The target, a Uma2 family endonuclease from Nocardioidaceae: METMTLSRADVIVREGPYTRAERDALPDDGRRHELLDGVLVMSPAPSIRHQRIVFRLAVTLDAAAPKTHIVLVAPTDVTLGPTTVLEPDVLVGRRTDFTEIDLPTAPLLAVEVLSPSTRLFDLGRKKELLAEAGCPSYWTIDPTRPELTVWQLTDGQYVAAEVVGPDDTWTATAPYPVTITPRDLLDD

The starting design, a 64-residue minibinder: MEKPLTEEERKALEEARKLAWDIYVELLRKGKLTKEARKLFEEAIQAMIEIEEEDAYVREAAKQ

The predicted pose of the binder on its target:
Amino acid sequence: METMTLSRADVIVREGPYTRAERDALPDDGRRHELLDGVLVMSPAPSIRHQRIVFRLAVTLDAAAPKTHIVLVAPTDVTLGPTTVLEPDVLVGRRTDFTEIDLPTAPLLAVEVLSPSTRLFDLGRKKELLAEAGCPSYWTIDPTRPELTVWQLTDGQYVAAEVVGPDDTWTATAPYPVTITPRDLLDD
Amino acid sequence: MEKPLTEEERKALEEARKLAWDIYVELLRKGKLTKEARKLFEEAIQAMIEIEEEDAYVREAAKQ
């Protein structure tokens, strides 16, 4: 029996506007703190399943990565402006674009593993901010369907270029050639 | 959804969702949202996102 658990499923939203410096001054509450153009979004700790999907995808991406590319997982700051700091579940960037502590430009790929409490951000404002920053490829993984959706930046907007079902095998061209079968990411 | 949204419908929905987010943030900033109102805005935004996702799915299937 669980003795006591505060529900960590809910996202906390603080209107701000917050800067990166103000976000960095907040106490460690075990949540991920992202800035969506001044709006502070504090996300709960991910489930074990979420973490396993992230890990497996990162391993797959890293195994295929050219030496000029770095694959990282959250928490890694993608600093797109003084009021916009995102921490994608998985990201790929050019090695030369990173500072010691962050990625101060759009990644080549950002990936979010969806949950009921974070979908509105991942498919709403966060997706818009990645498009505005010029992130060429954005993937969302919905573990409940399950499926992977490939959002490709085209003329300043994301279009769904692929919807990859769990048993489909698909080979990405961006950020570099890598073959994904979503079932390989999921628990079995 | 049986067929994809028209381009005009898709753009209108996107604009509506962006506006809903902007109003939500502005009301939060001004302290004008009750807890219940915040939840309703979030649910409305989520509903519009779900329609956008379904449209993208139907559109990809229609290319067959």
């Amino acid at each position: 029996m669980e003795t006591m658990t505060l529900s960590r499923a809910d996202v906390i939203v603080r209107e701000g506007p917050y800067t990166r410096a103000e976000r960095d001054a907040l106490p460690d509450d075990g949540r991920r703190h992202e800035l969506l153009d001044g709006v502070l979004v504090m996300s709960p700790a991910p489930s074990i399943r979420h973490q396993r999907i992230v890990f497996r995808l990162a391993v797959t991406l890293d195994a295929a990565a050219p030496k000029t590319h770095i694959v990282l997982v959250a928490p890694t700051d993608v600093t797109l402006g003084p009021t916009t700091v995102l921490e994608p579940d998985v990201l790929v960037g050019r090695r030369t674009d990173f500072t010691e502590i962050d990625l101060p430009t759009a990644p080549l790929l950002a990936v979010e593993v969806l949950s009921p409490s974070t979908r509105l951000f991942d498919l709403g404002r966060k997706k818009e901010l990645l498009a505005e920053a010029g992130c060429p490829s954005y993937w969302t993984i919905d573990p409940t369907r399950p499926e992977l959706t490939v959002w490709q930046l085209t003329d300043g907007q994301y279009v769904a270029a692929e919807v990859v079902g769990p048993d489909d095998t698909w080979t990405a061209t961006a950020p570099y050639p890598v073959t994904i079968t979503p079932r390989d990411l999921l628990d079995d | 959804m049986e067929k994809p949204l028209t381009e005009e419908e898709r753009k209108a929905l996107e604009e509506a969702r962006k506006l809903a987010w902007d109003i939500y943030v502005e009301l939060l900033r001004k302290g004008k949202l009750t807890k219940e109102a915040r939840k309703l805005f979030e649910e409305a935004i989520q509903a519009m996102i779900e329609i956008e996702e379904e449209d993208a799915y139907v559109r990809e299937a229609a290319k067959q």

The site combines a helical stretch of the target, from Arg119 to Glu132, with neighbouring strands and loops. Its hydrophobic side chains, including Val39, Leu120, Phe121 and Leu123, lie among charged ones such as Glu15, Arg119 and Glu128. The binder meets it with two helices.

All structures here are model-generated, and every binding effect is predicted from them rather than measured. Each mutant is compared with the reference, the best design up to that point, and substitutions always refer to the binder.

## Mutant 1: positions 24 and 28

Helix 1 receives p.Tyr24Phe and p.Leu28Asp. Tyr24 only grazes target Val13, while Leu28 rests against target Glu15. Here is what the pair does: it sharply lowers predicted affinity. No reliable bound pose emerges. Aspartate may repel target Glu15, but its effect cannot be separated from that of the lost tyrosine hydroxyl.

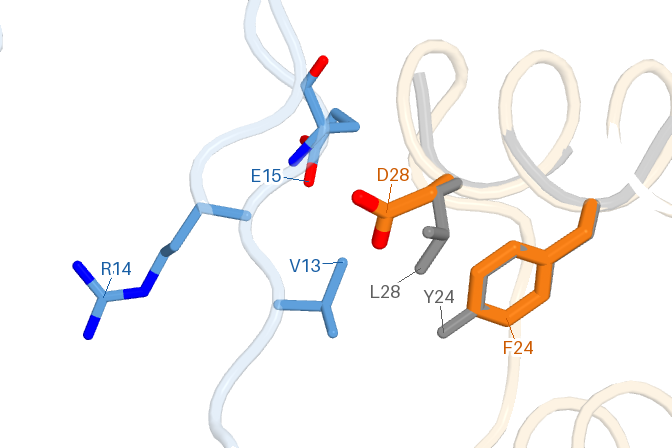
Substitutions p.Leu28Asp and p.Tyr24Phe overlaid on the reference pose, with old side chains gray, new ones orange, and target Val13, Arg14 and Glu15 blue. Dashes in these pictures mark polar contacts in a single prediction; only those that persist from model to model count as bonds in the text.

## Mutant 2: positions 18 and 42

This mutant pairs p.Lys18Tyr in helix 1 with p.Glu42Val in helix 2. Lys18 lies against target Glu128, and Glu42 against target Leu120. Edited this way, the binder is expected to bind much less strongly. Its placement is uncertain. Losing a positive charge beside target Glu128 could matter, though neither substitution is tested alone.

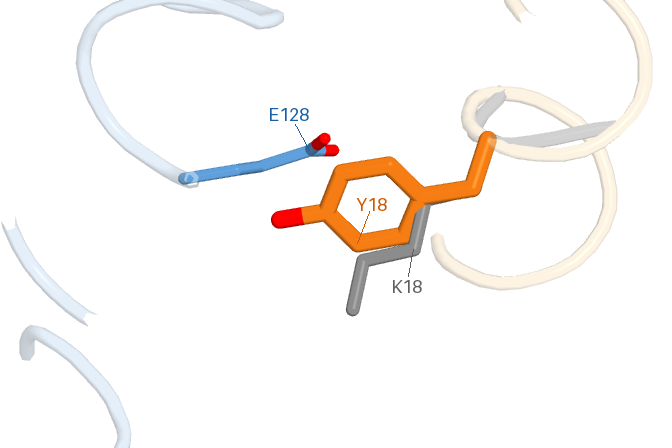
Substitution p.Lys18Tyr overlaid on the reference pose beside target Glu128.

## Mutant 3: position 28

On its own, p.Leu28Lys replaces the leucine touching target Glu15. Relative to the reference, predicted binding deteriorates greatly. Lysine might seem a natural partner for glutamate, but no dependable complex forms in the model, so contacts cannot explain the loss. An opposite charge alone is apparently insufficient here.

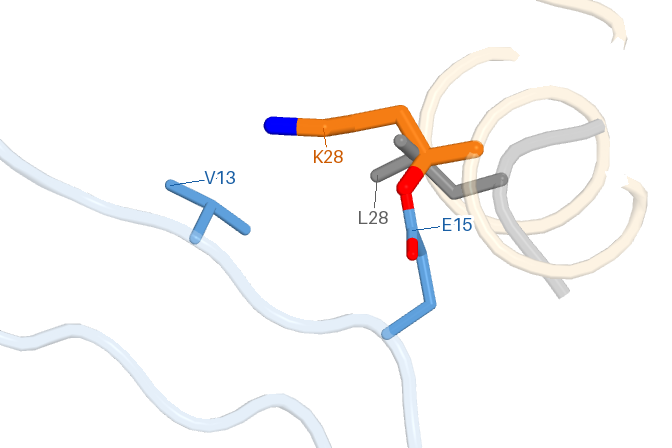
Substitution p.Leu28Lys with target Val13 and Glu15.

## Mutant 4: positions 21, 28, 46 and 60

The substitutions are p.Trp21Leu, p.Leu28Arg, p.Gln46Trp and p.Glu60Ile. Trp21 covers target Val39, Phe121 and Arg125, and Leu28 meets target Glu15. Gln46 hydrogen-bonds to the backbone of target Leu120, while Glu60 sits near the similarly charged target Glu162. Together they cut predicted affinity steeply, leaving no credible pose. Leucine probably cannot cover the same surface as tryptophan's broad ring, but any of the four could contribute.

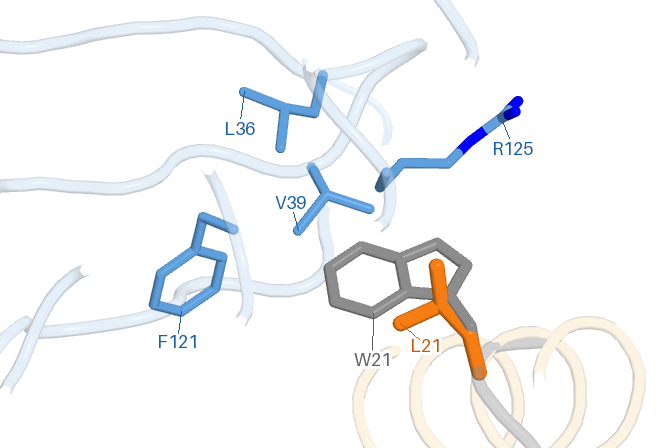
Substitution p.Trp21Leu laid onto the reference pose among target Leu36, Val39, Phe121 and Arg125.

## Mutant 5: positions 14, 17, 28 and 49

Here p.Glu14Gln, p.Arg17Tyr, p.Leu28Asn and p.Ile49Ala come together. Glu14 brushes target Gln157, Arg17 forms a salt bridge with target Glu128, Leu28 touches target Glu15, and Ile49 nestles against target Leu120 and Leu123. With these changes, the binder is predicted to bind far more weakly. It cannot be placed reliably. Removing both a salt bridge and hydrophobic bulk is a plausible cause.

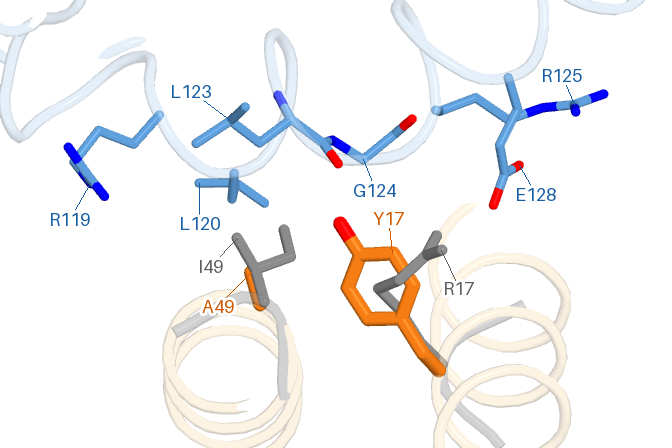
Substitutions p.Arg17Tyr and p.Ile49Ala overlaid on the reference pose near target Leu120, Leu123 and Glu128.

## Mutant 6: position 42

The single substitution p.Glu42Lys reverses the charge of a residue lying on target Leu120. Against the reference, computed binding deteriorates. The pose is unresolved, so the cause is unclear, although a positive charge may be unwelcome near a target helix that carries several of its own.

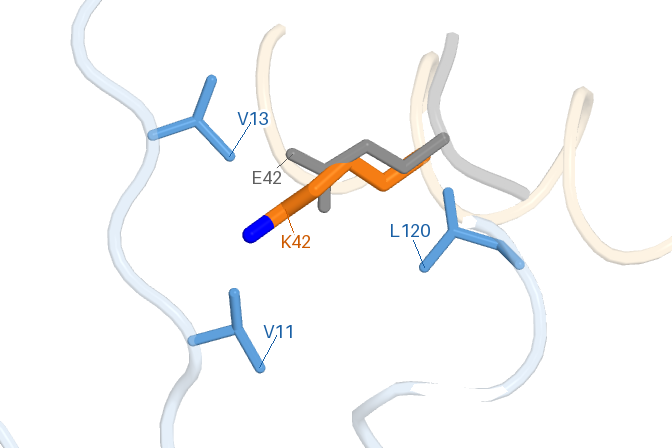
Substitution p.Glu42Lys with target Val11, Val13 and Leu120.

## Mutant 7: position 28

With p.Leu28Glu, an acid replaces the leucine beside target Glu15. The effect on predicted affinity is a large drop. No trustworthy pose remains. Charge repulsion may contribute, but lysine also fares badly, which suggests that both lose useful packing without supplying a replacement.

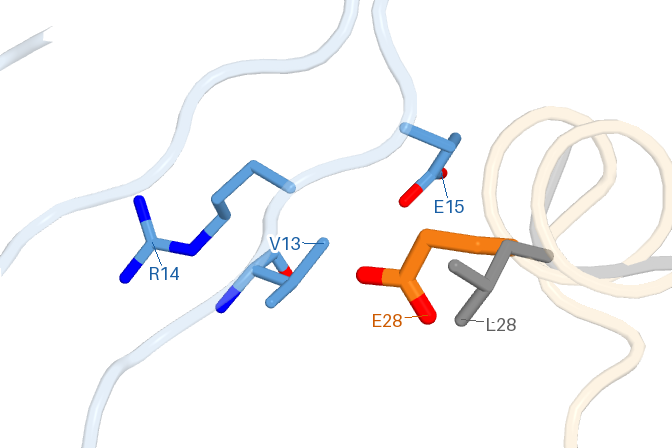
Substitution p.Leu28Glu laid onto the reference pose near target Val13, Arg14 and Glu15.

## Mutant 8: position 46

In helix 2, p.Gln46Glu changes the amide that hydrogen-bonds to the backbone of target Leu120. So edited, the binder is predicted to bind much more strongly. Glu46 forms salt bridges with target Arg8 and Arg119 and lies against the latter. Elsewhere, binder Tyr57 gains hydrogen bonds to target Glu147 and Thr149. The gain probably comes from offering the arginines a negative charge with almost no change in size. This mutant becomes the reference.

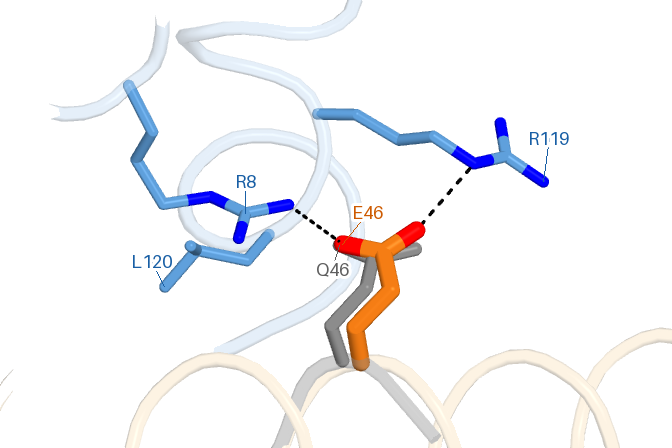
Substitution p.Gln46Glu with target Arg8, Arg119 and Leu120.

## Mutant 9: positions 25, 29, 38 and 53

This mutant carries p.Val25Ile, p.Arg29Lys, p.Arg38Lys and p.Glu53Phe. Val25 touches target Glu15 and Val39, Arg29 also meets that glutamate, and Arg38 hydrogen-bonds to the target backbone at Arg8 and Val11. Glu53 pairs with target Arg119 and contacts target Leu123. Compared with the reference, modelled binding deteriorates severely. Without a dependable pose the cause stays open: phenylalanine cannot keep the salt bridge, and even the conservative swaps alter shape or hydrogen bonding.

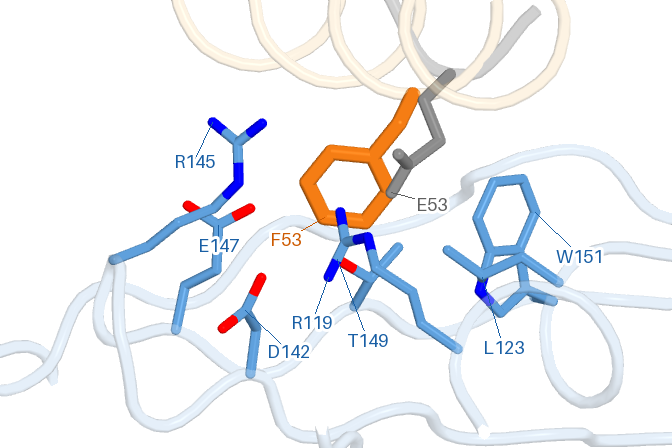
Substitution p.Glu53Phe with target residues including Arg119, Leu123, Asp142 and Trp151.

## Mutant 10: positions 28, 29, 46 and 57

The changes are p.Leu28Trp, p.Arg29Lys, p.Glu46Gln and p.Tyr57Glu. Leu28 touches target Val13 and, like Arg29, target Glu15. Glu46 bridges target Arg8 and Arg119. Tyr57 hydrogen-bonds to target Glu147 and Thr149 and leans on target Ala160 and Val163. This set greatly lowers predicted affinity, and no convincing complex results. Undoing the favourable Glu46 probably contributes, while the other effects cannot be separated.

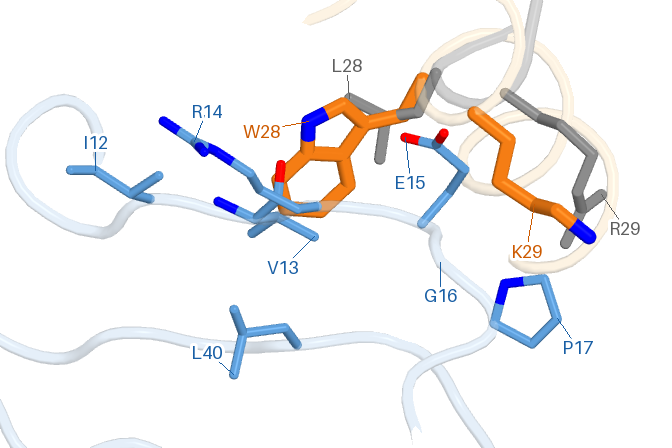
Substitutions p.Leu28Trp and p.Arg29Lys overlaid on the reference pose near target Val13, Glu15 and Pro17.

## Mutant 11: position 53

Now p.Glu53Phe stands alone, replacing the glutamate that pairs with target Arg119 and touches target Leu123. With this substitution, the binder is expected to bind less strongly. Phe53 settles against target Arg145, Glu147, Thr149 and Trp151, and binder Glu50 takes up a salt bridge to target Arg119. However, binder Tyr57 loses its hydrogen bonds to target Glu147 and Thr149, and binder Trp21 leaves target Val39. The new packing seems not to repay what it disrupts.

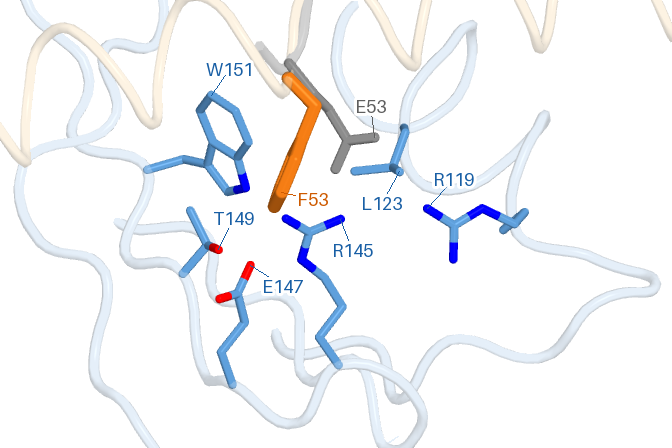
Substitution p.Glu53Phe with target Arg119, Leu123, Arg145, Glu147, Thr149 and Trp151.

## Mutant 12: positions 25, 38, 53 and 60

This mutant combines p.Val25Glu, p.Arg38Met, p.Glu53Asp and p.Glu60Gln. Val25 contacts target Glu15 and Val39, Arg38 bonds to the target backbone at Arg8 and Val11, Glu53 pairs with target Arg119, and Glu60 neighbours target Glu162. Relative to the reference, predicted binding worsens markedly, with no reliable placement. Possible causes include an acid beside target Glu15, lost backbone hydrogen bonds and aspartate's shorter reach.

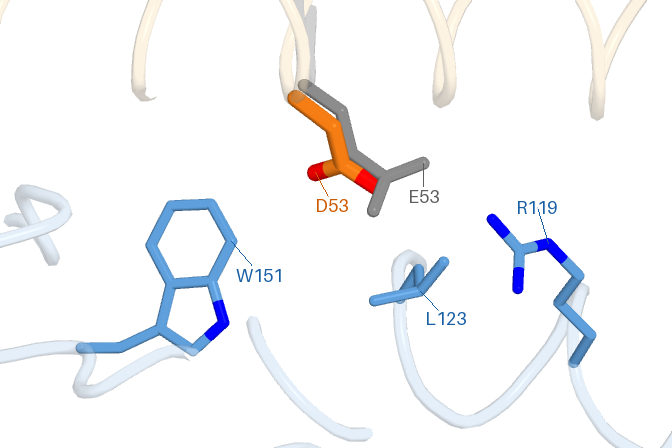
Substitution p.Glu53Asp with target Arg119, Leu123 and Trp151.

## Mutant 13: positions 17, 29, 38 and 42

The substitutions are p.Arg17His, p.Arg29Asn, p.Arg38Met and p.Glu42Gln. The three arginines meet target Glu128, target Glu15 and the target backbone, respectively. Glu42 forms a salt bridge with target Arg8 and touches target Leu120. The combination lowers computed affinity substantially. The bound arrangement is uncertain, and the loss may reflect several polar interactions weakening at once.

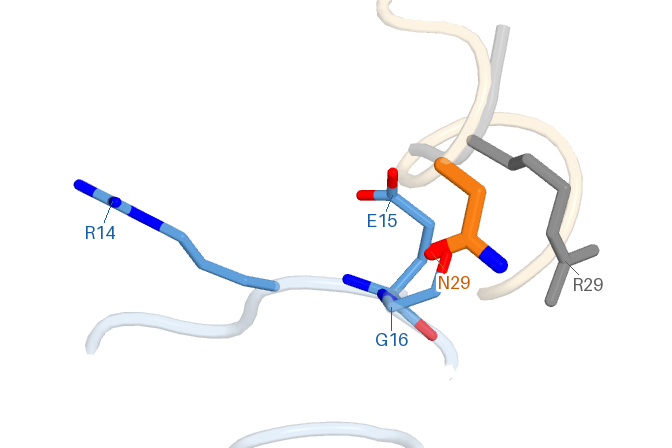
Substitution p.Arg29Asn laid onto the reference pose near target Arg14, Glu15 and Gly16.

## Mutant 14: position 45

In helix 2, p.Ile45Glu replaces a residue that only skims target Leu120 in the reference. After this change, the binder is predicted to bind about as strongly. Glu45 makes only glancing contact with target Leu120 and Gly124, which may explain the tolerance. Other contacts shift: binder Arg10 gains hydrogen bonds to target Gln157, while binder Arg29 leaves target Glu15. The substitution is not carried forward.

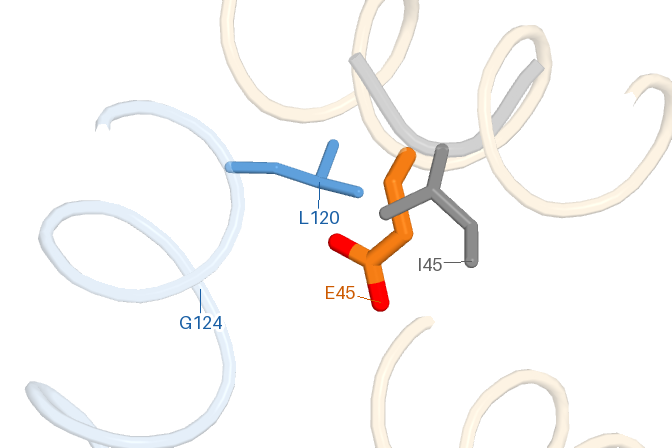
Substitution p.Ile45Glu with target Leu120 and Gly124.

## Mutant 15: positions 42 and 60

Two acids become neutral through p.Glu42Ser and p.Glu60Gln. Glu42 pairs with target Arg8 and touches target Leu120, while Glu60 lies near target Glu162. Relative to the reference, predicted binding improves.

The pose shifts. Ser42 contacts target Leu6 and Gln60 contacts target Val163, each hydrogen-bonding to its partner's backbone. Binder Arg10 and Glu14 gain hydrogen bonds to target Gln157, though some contacts disappear, including that of binder Tyr57 with target Thr149. Relief of repulsion from target Glu162 is a plausible contributor, but neither substitution is isolated. Both enter the reference.

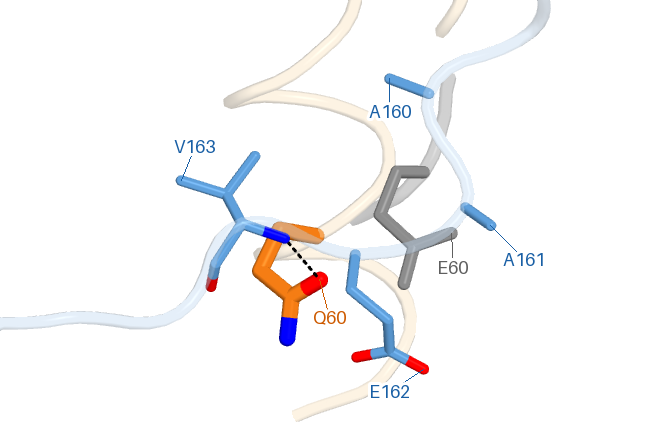
Substitution p.Glu60Gln with target Ala160, Ala161, Glu162 and Val163.

## Mutant 16: positions 10, 28, 42 and 45

This mutant carries p.Arg10Met, p.Leu28Arg, p.Ser42Glu and p.Ile45Met. In helix 1, Arg10 touches target Val159 and bonds through its backbone to target Gln157, while Leu28 meets target Glu15. Ser42 bonds to the backbone of target Leu6, and Ile45 rests on target Leu6 and Leu120. Here is what the four do: they raise predicted affinity.

Arg28 lies along target Val13 and Glu15, hydrogen-bonding to the valine's backbone and forming a salt bridge with the glutamate. Binder Arg29 gains a hydrogen bond to the backbone of target Glu15 and contact with target Pro17. Met10 keeps its predecessor's contacts, and Glu42 and Met45 touch target Leu120. Arginine may combine packing and polar bonding in a way lysine cannot. It also appears in mutant 4, however, and cannot take sole credit here. All four substitutions are kept.

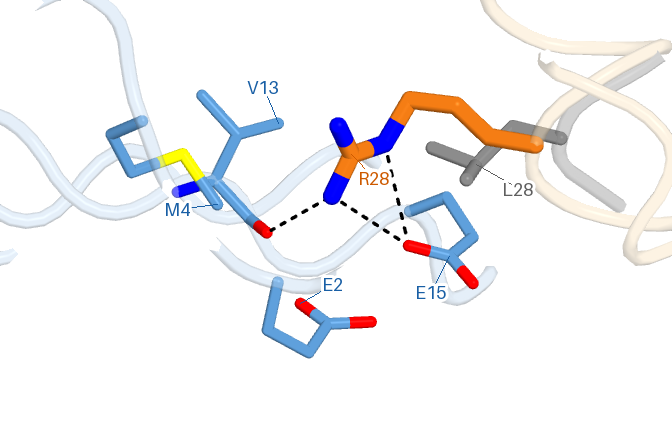
Substitution p.Leu28Arg with target Glu2, Met4, Val13 and Glu15.

## The resulting design

Mutant 16 is the best design overall: MEKPLTEEEMKALEEARKLAWDIYVELRRKGKLTKEARKLFEEAMEAMIEIEEEDAYVRQAAKQ

It differs from the start by p.Arg10Met, p.Leu28Arg, p.Ile45Met, p.Gln46Glu and p.Glu60Gln, with position 42 back at glutamate. Its interface is modelled with confidence, and its predicted binding is far stronger than the starting design's.

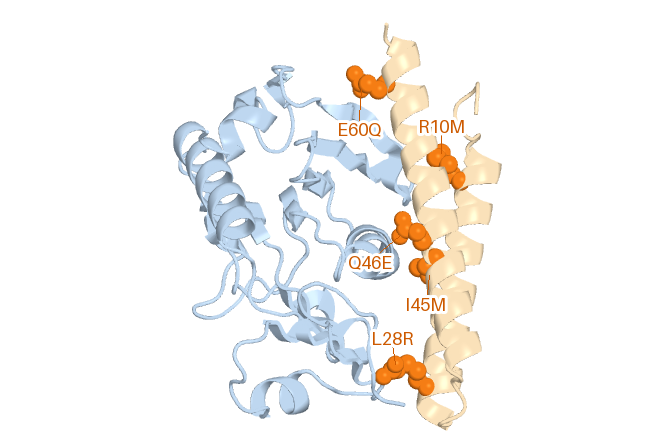
The whole final complex, with the target pale blue, the binder pale orange and side chains that differ from the start as orange spheres.

## What this target wants

The predictions most clearly favour binder glutamates at 46 and 53, facing target Arg119, and single substitutions support both. The favoured designs also keep a hydrophobic centre, with Trp21 on target Val39 and Phe121, Val25 on target Val39, and Ile49 on target Leu120 and Leu123. Around it, binder Arg17 and Lys18 complement target Glu128 and Glu132, Arg29 meets target Glu15, and Tyr57 hydrogen-bonds to target Glu147. These residues change only in groups, so their individual importance is inferred.

At binder position 28, the predictions favour leucine or, in the final context, an arginine that both packs and hydrogen-bonds. Neutral glutamine appears to suit position 60 near target Glu162, although its separate effect is unknown. Positions 10 and 45 look more permissive, and 42 accommodates glutamate or serine.

The predictions argue against lysine or glutamate at 28, lysine at 42 and phenylalanine at 53, and against stripping several established contacts at once.